The target is a lysozyme from Pseudomonadota.

Target sequence: MNYKKMTRIGFIAVHCSATPGTSVNIGASDIRQWHRKLGWRDIGYHYVIKRDGTVEKGRPDDMPGAHEPKINSQSIAVCLVGGSPPIGSPEQKKGLGENNYTSAQWASLKKLVTELHAKHPNAVVLGHRDVPGVRKACPSFDVKPWWAENKPQ

Starting binder sequence: QRVNRERFRRQFVRNVDENYPGVDAEEALEFLEEYIYEMEEALEEGTITREEALERLLIFGALLLPPGGPIPDWLYELVARFAARSPSFLLQ

Predicted structure:
Amino acid sequence: MNYKKMTRIGFIAVHCSATPGTSVNIGASDIRQWHRKLGWRDIGYHYVIKRDGTVEKGRPDDMPGAHEPKINSQSIAVCLVGGSPPIGSPEQKKGLGENNYTSAQWASLKKLVTELHAKHPNAVVLGHRDVPGVRKACPSFDVKPWWAENKPQ
Amino acid sequence: QRVNRERFRRQFVRNVDENYPGVDAEEALEFLEEYIYEMEEALEEGTITREEALERLLIFGALLLPPGGPIPDWLYELVARFAARSPSFLLQ
């Protein structure tokens, strides 16, 4: 696939799939299929963390993402499978998120973001909802405080 | 079965047109129907359950709708209604 390589990574952006915690078999292949049917060249994220903690590759790390227009060309996007209340619940109908990630996902997220930040030490680690103008619950928890507590030092 | 699919299609297009004027409802429906076909194949192969297929249908349906937010009530209700009325909705 031909693409203009990213030359600088300013952000490590954490997303969720906005799926219920009970949707245990969703992975990169499902999300890639969804995104390709929407006309995208490939899955919009660089990494997907499944409910069991498995880390799957999405786009090559030097390929611009398709996850948030404002930062696509200067970010690595990590997607946690989950982040939605049960389908049909009052919370889901109100547009609320749910912090429902597994212990395995938290461990994988910490390891992966640490490795990515080591490669890109000037990158800001943030959540999708931290991007100016975004009105979503994604990724259903506050990434900046989480990173402050979990980054090495 | 055939009548239910036609009703599903009409109601989907109607809701998209009413709520998302920037979305080509017929094009969105074409993507959704292709996805339904693929889910039906996966069901026949036994690689997913019917409940998993319906859940993926809701997730994918919502991805066709900007701005990507929670699954809208009308989509949830549409899929649930047709799933309850037609056990073969996602079967050939």

Every structure and outcome here is computed, so the verdicts reflect predictions and not measured affinities.

## Round 1

What does Glu55Lys do in the binder's third helix?

Result: It is predicted to weaken binding. Glu55 hydrogen-bonds to the target's Ser23 and rests against its Pro20 and Ile87. With lysine, which cannot accept that bond, the binder has no reliable placement.

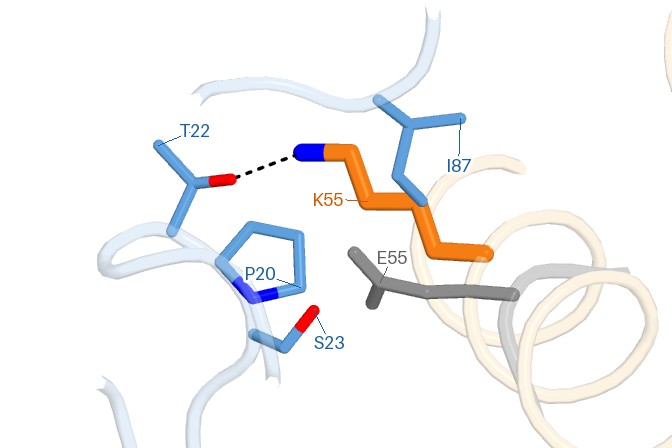
Glu55Lys near target Pro20, Ser23 and Ile87, with the old side chain gray, the new one orange and target residues blue. Throughout, dashed lines are the polar contacts of just the one model drawn; the description keeps to bonds found in a majority of the models.

## Round 2

How does Arg56Tyr fare, one position along?

Result: The variant is inferior by the score. Arg56 forms a salt bridge with the target's Asp30. Tyrosine has no charge to offer, and the modelled complex becomes uncertain.

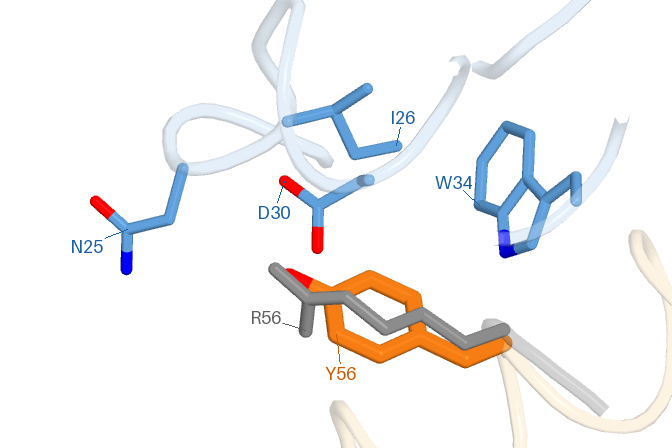
Arg56Tyr overlaid on the earlier pose, near target Asp30 and Trp34.

## Round 3

And the smaller Arg56Asn?

Result: This is predicted to be deleterious too, again without a dependable pose. Since aromatic and small polar replacements both lose, the target's Asp30 probably favors arginine's positive charge and reach.

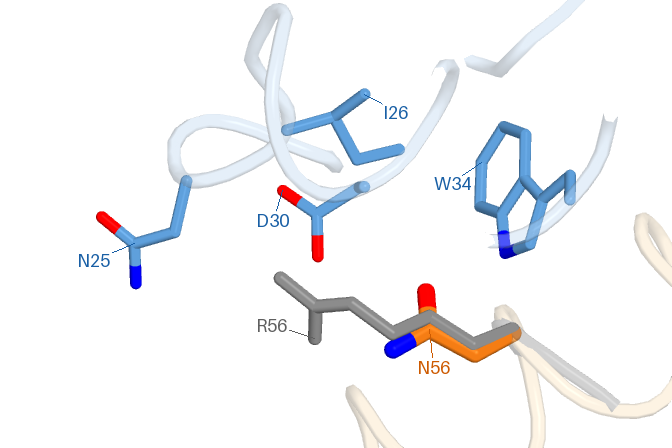
Arg56Asn overlaid on the earlier pose, near target Asn25 and Asp30.

## Round 4

What follows from Leu63Pro, late in the third helix?

Result: Predicted binding weakens. Leu63 lies against the target's Trp34, while the proline variant cannot be placed with confidence. Losing leucine's shape may be responsible, and proline may also distort the helix.

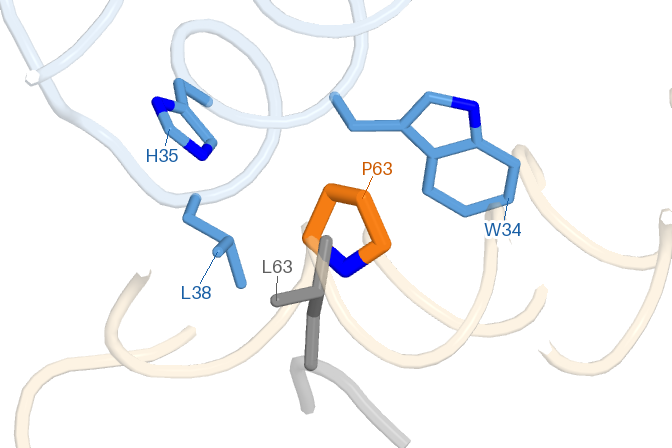
Leu63Pro beside target Trp34, His35 and Leu38.

## Round 5

What about Tyr76Glu in the fourth helix?

Result: It is predicted to strengthen binding. Tyrosine leans on the target's Ile87 and Gly88, whereas glutamate forms a salt bridge with its Lys93, and the binder's Pro70 gains contact with target Gln92. Charge pairing appears to suit this spot better than an aromatic ring. Glu76 enters the working design.

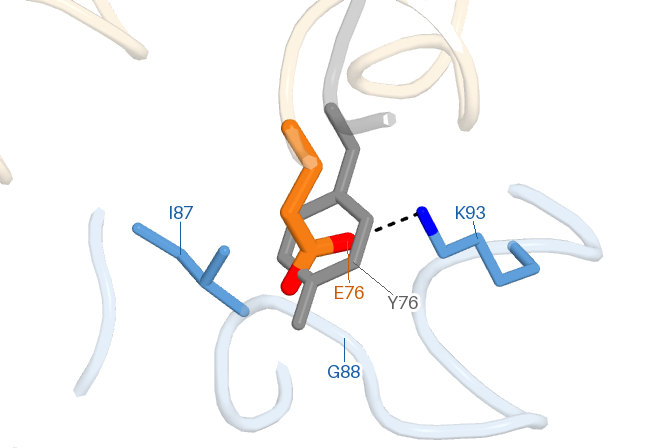
Tyr76Glu with target Ile87, Gly88 and Lys93.

## Round 6

How does Pro70Asn affect the loop before that helix?

Result: The change is predicted to be deleterious. Proline nestles against the target's Gln92 and Lys93, but asparagine only grazes its Gln92 and Gly95. The rigid ring may hold the loop in a shape that fits.

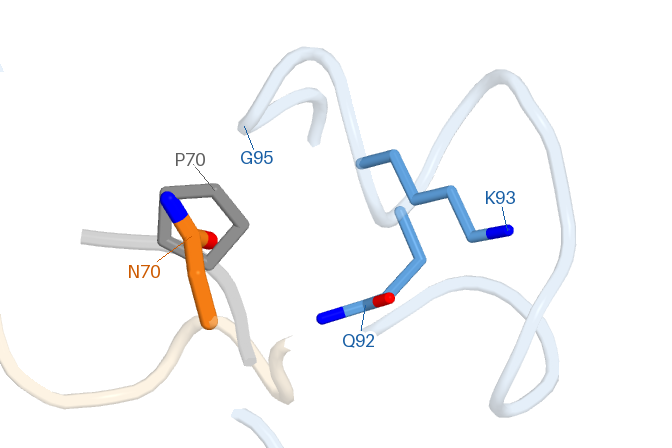
Pro70Asn near target Gln92, Lys93 and Gly95.

## Round 7

What happens with Glu55Leu?

Result: It is predicted to weaken binding greatly, and no convincing pose emerges. Leucine could in principle cover the target's Ile87, but cannot hydrogen-bond to its Ser23. Together with round 1, this suggests that the carboxylate matters.

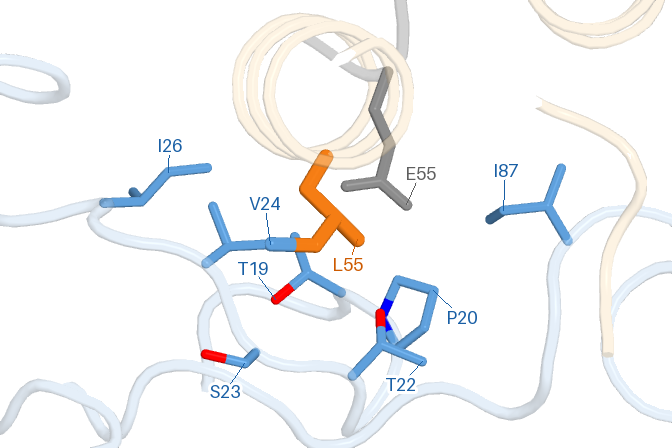
Glu55Leu near target Pro20, Ser23 and Ile87.

## Round 8

How does Leu63Ile compare with the working design?

Result: It is far inferior by the score, with an uncertain placement. Isoleucine is similarly hydrophobic but, like proline, differs in shape and suits helices less well. The contact with target Trp34 seems to need leucine's geometry.

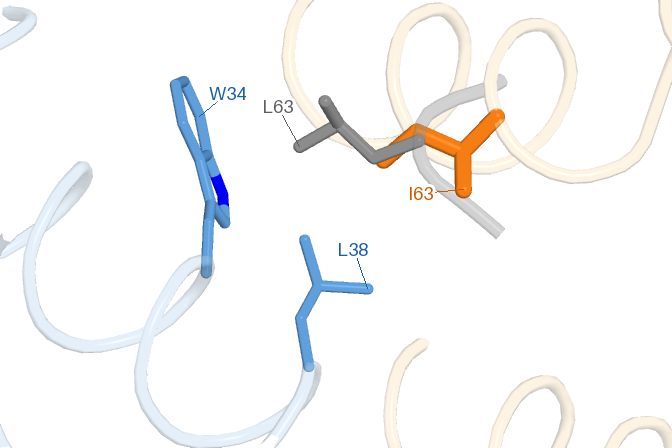
Leu63Ile overlaid on the earlier pose, beside target Trp34 and Leu38.

## Round 9

What comes of combining Pro21Asp and Leu65Tyr, both in loops, with Glu34Ala in the second helix?

Result: The set is predicted to be strongly deleterious and yields no trustworthy complex. Alanine cannot keep Glu34's salt bridge to target Lys37, while the loop residues had no lasting target contact. The lost bridge is a plausible cause, but no change is tested alone.

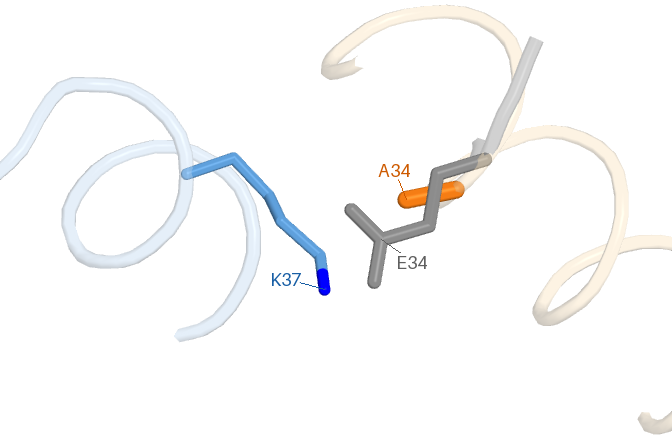
Glu34Ala beside target Lys37.

## Round 10

What does Leu64Ser do at the end of the third helix?

Result: Predicted binding falls sharply. Leu64 only brushes the target's Leu38, yet the serine variant has no settled pose. So light a contact hardly explains the loss; leucine may also support the binder's fold.

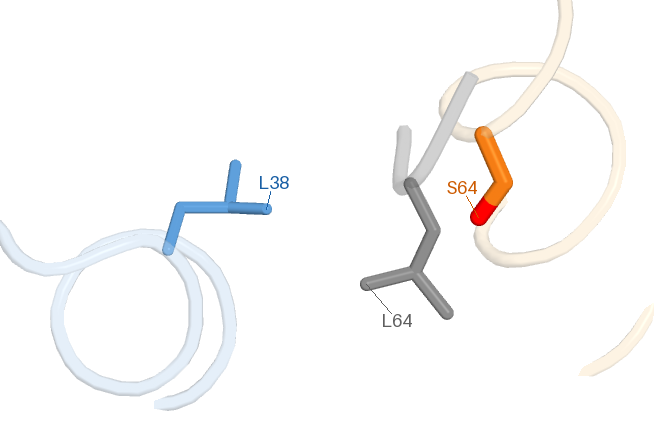
Leu64Ser overlaid on the earlier pose, beside target Leu38.

## Round 11

How do Glu52Met and Glu55Lys in the third helix fare alongside Pro72Met in the following loop?

Result: Together they are predicted to weaken binding greatly, leaving the pose in doubt. The glutamates had hydrogen-bonded to target Asn25 and Ser23, respectively, and Pro72 had skimmed target Lys93. Glu55Lys already loses alone, but the other changes' shares are unknown.

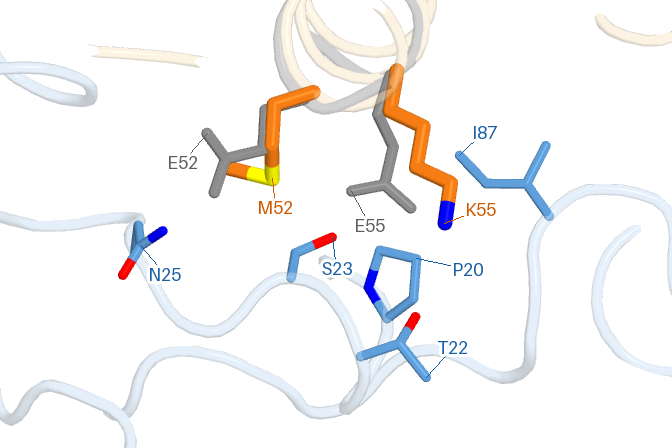
Glu52Met and Glu55Lys overlaid on the earlier pose, near target Ser23, Asn25 and Ile87.

## Round 12

What is the effect of Leu58Glu, midway along the third helix?

Result: The variant is far inferior by the score and cannot be docked reliably. Leu58 sits against the target's Ile87, a nonpolar surface that probably offers nothing to offset burying a charge.

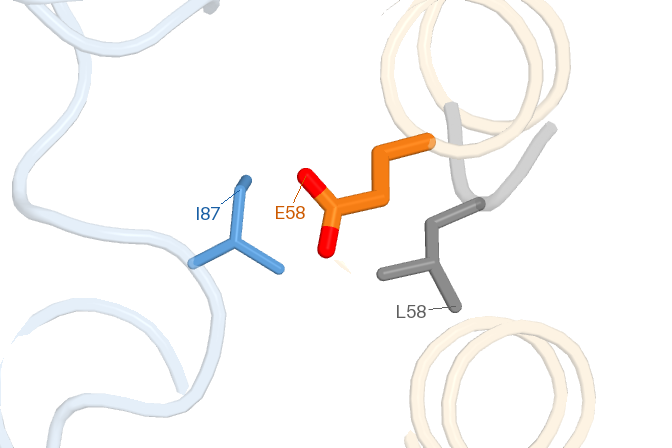
Leu58Glu beside target Ile87.

## Round 13

What about Phe31Ala in the second helix?

Result: It is predicted to strengthen binding greatly and joins the working design. Both side chains make only glancing contact with target Lys37, so the contacts do not explain the gain. Alanine's preference for helices, or relief of crowding, might contribute.

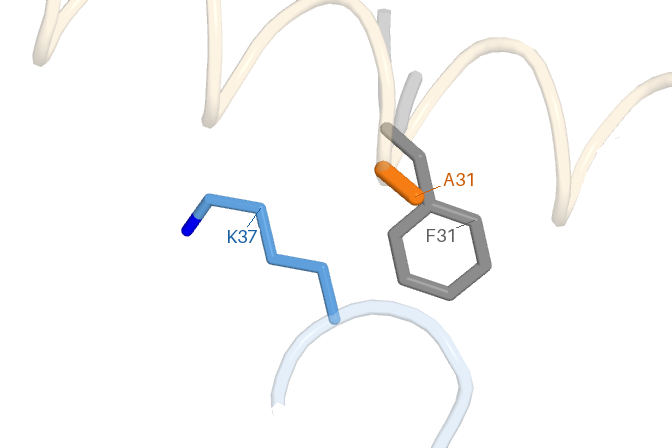
Phe31Ala near target Lys37.

## Round 14

How does Phe60Met fare in the third helix?

Result: The change is predicted to be strongly deleterious. Phe60 presses against the target's Trp34, Lys37 and Leu38, while methionine gives no credible pose. A broad, rigid ring probably fills this patch better than a flexible chain.

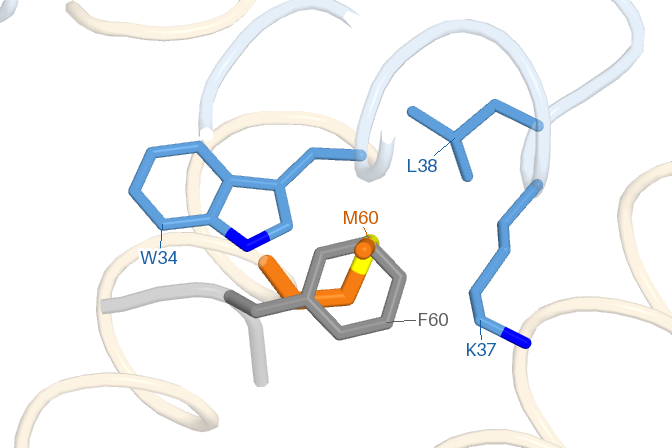
Phe60Met with target Trp34, Lys37 and Leu38.

## Round 15

What do Asp24Asn and Pro87Ser, in loops, do together with Leu29Ile in the second helix?

Result: The combination is superior by the score and becomes the working design. None of these binder positions keeps contact with the target, before or after. Elsewhere, Glu55 regains contact with target Pro20, and Glu76 renews its bridge to target Lys93. The benefit seems indirect and cannot be assigned to one change.

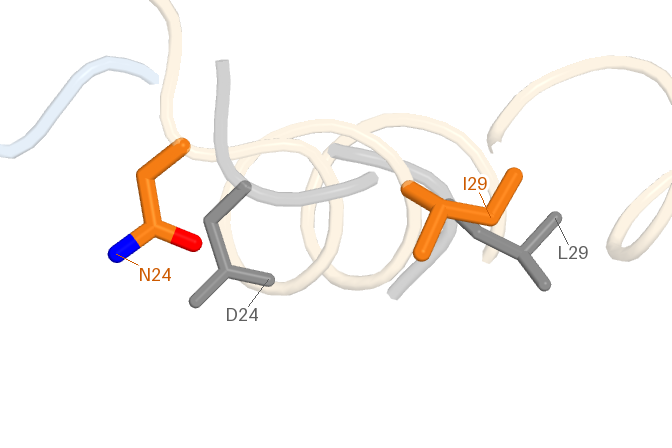
Asp24Asn and Leu29Ile, with no target residue close enough to draw.

## Round 16

What happens with Leu64His?

Result: Binding is predicted to weaken greatly, and the placement turns unreliable. Leu64 rests on the target's Leu38 in the working design. Histidine and serine differ in size but are both polar, suggesting that this position needs a hydrophobic side chain.

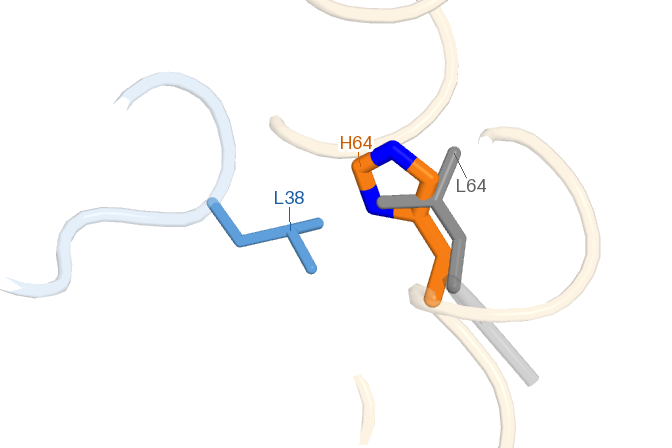
Leu64His beside target Leu38.

## Round 17

How do Leu58Lys and Ile59Glu in the third helix fare with Asp73Asn in the fourth?

Result: The trio is far inferior by the score, with no dependable pose. Charges replace Leu58's nonpolar contact with target Ile87 and Ile59's with target Thr19 and Trp34, while Asp73 loses the charge that paired with target Lys93. Any of these could contribute, though the loss is consistent with round 12.

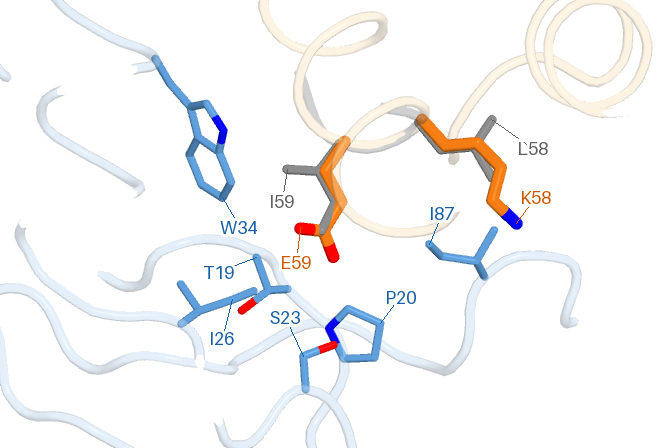
Leu58Lys and Ile59Glu overlaid on the earlier pose, near target Thr19, Trp34 and Ile87.

## The final design

The best design comes from round 15 and carries Asp24Asn, Leu29Ile, Phe31Ala, Tyr76Glu and Pro87Ser. It is far superior to the start by the score, and its interface is predicted with confidence.

Final sequence: QRVNRERFRRQFVRNVDENYPGVNAEEAIEALEEYIYEMEEALEEGTITREEALERLLIFGALLLPPGGPIPDWLEELVARFAARSSSFLLQ

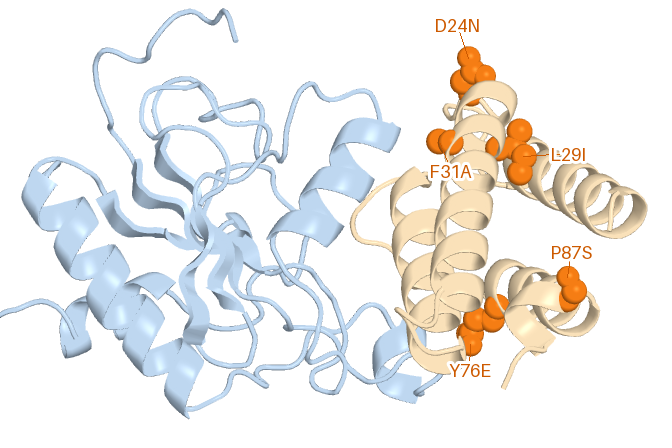
The final complex, with the target pale blue, the binder pale orange and side chains that differ from the start as orange spheres.

## What does this target want from a binder?

The predictions favor a hydrophobic face on the binder's third helix. Aromatic Phe60 and the leucines at 63 and 64 cover the target patch around Trp34 and Leu38, Ile59 meets target Thr19 and Trp34, and Leu58 meets target Ile87.

Around that face, they favor matched polar groups: Glu55 for target Ser23, positively charged Arg56 for target Asp30, and acidic residues at 73 and 76 for target Lys93. Pro70 fits against target Gln92 and Lys93, and alanine is preferred to phenylalanine at binder position 31. The model also pairs binder Glu34 and Glu38 with target Lys37, Tyr35 with target Trp34, Glu52 with target Asn25, and Ile71 with target Ile87 and Gln92, though no round isolates these.

The predictions disfavor polar or charged residues on the hydrophobic face, removing the charge partners or the carboxylate at 55, and replacing Pro70 with asparagine. Even the conservative Leu63Ile and Phe60Met are predicted to cost heavily, so shape appears to matter as well as hydrophobicity.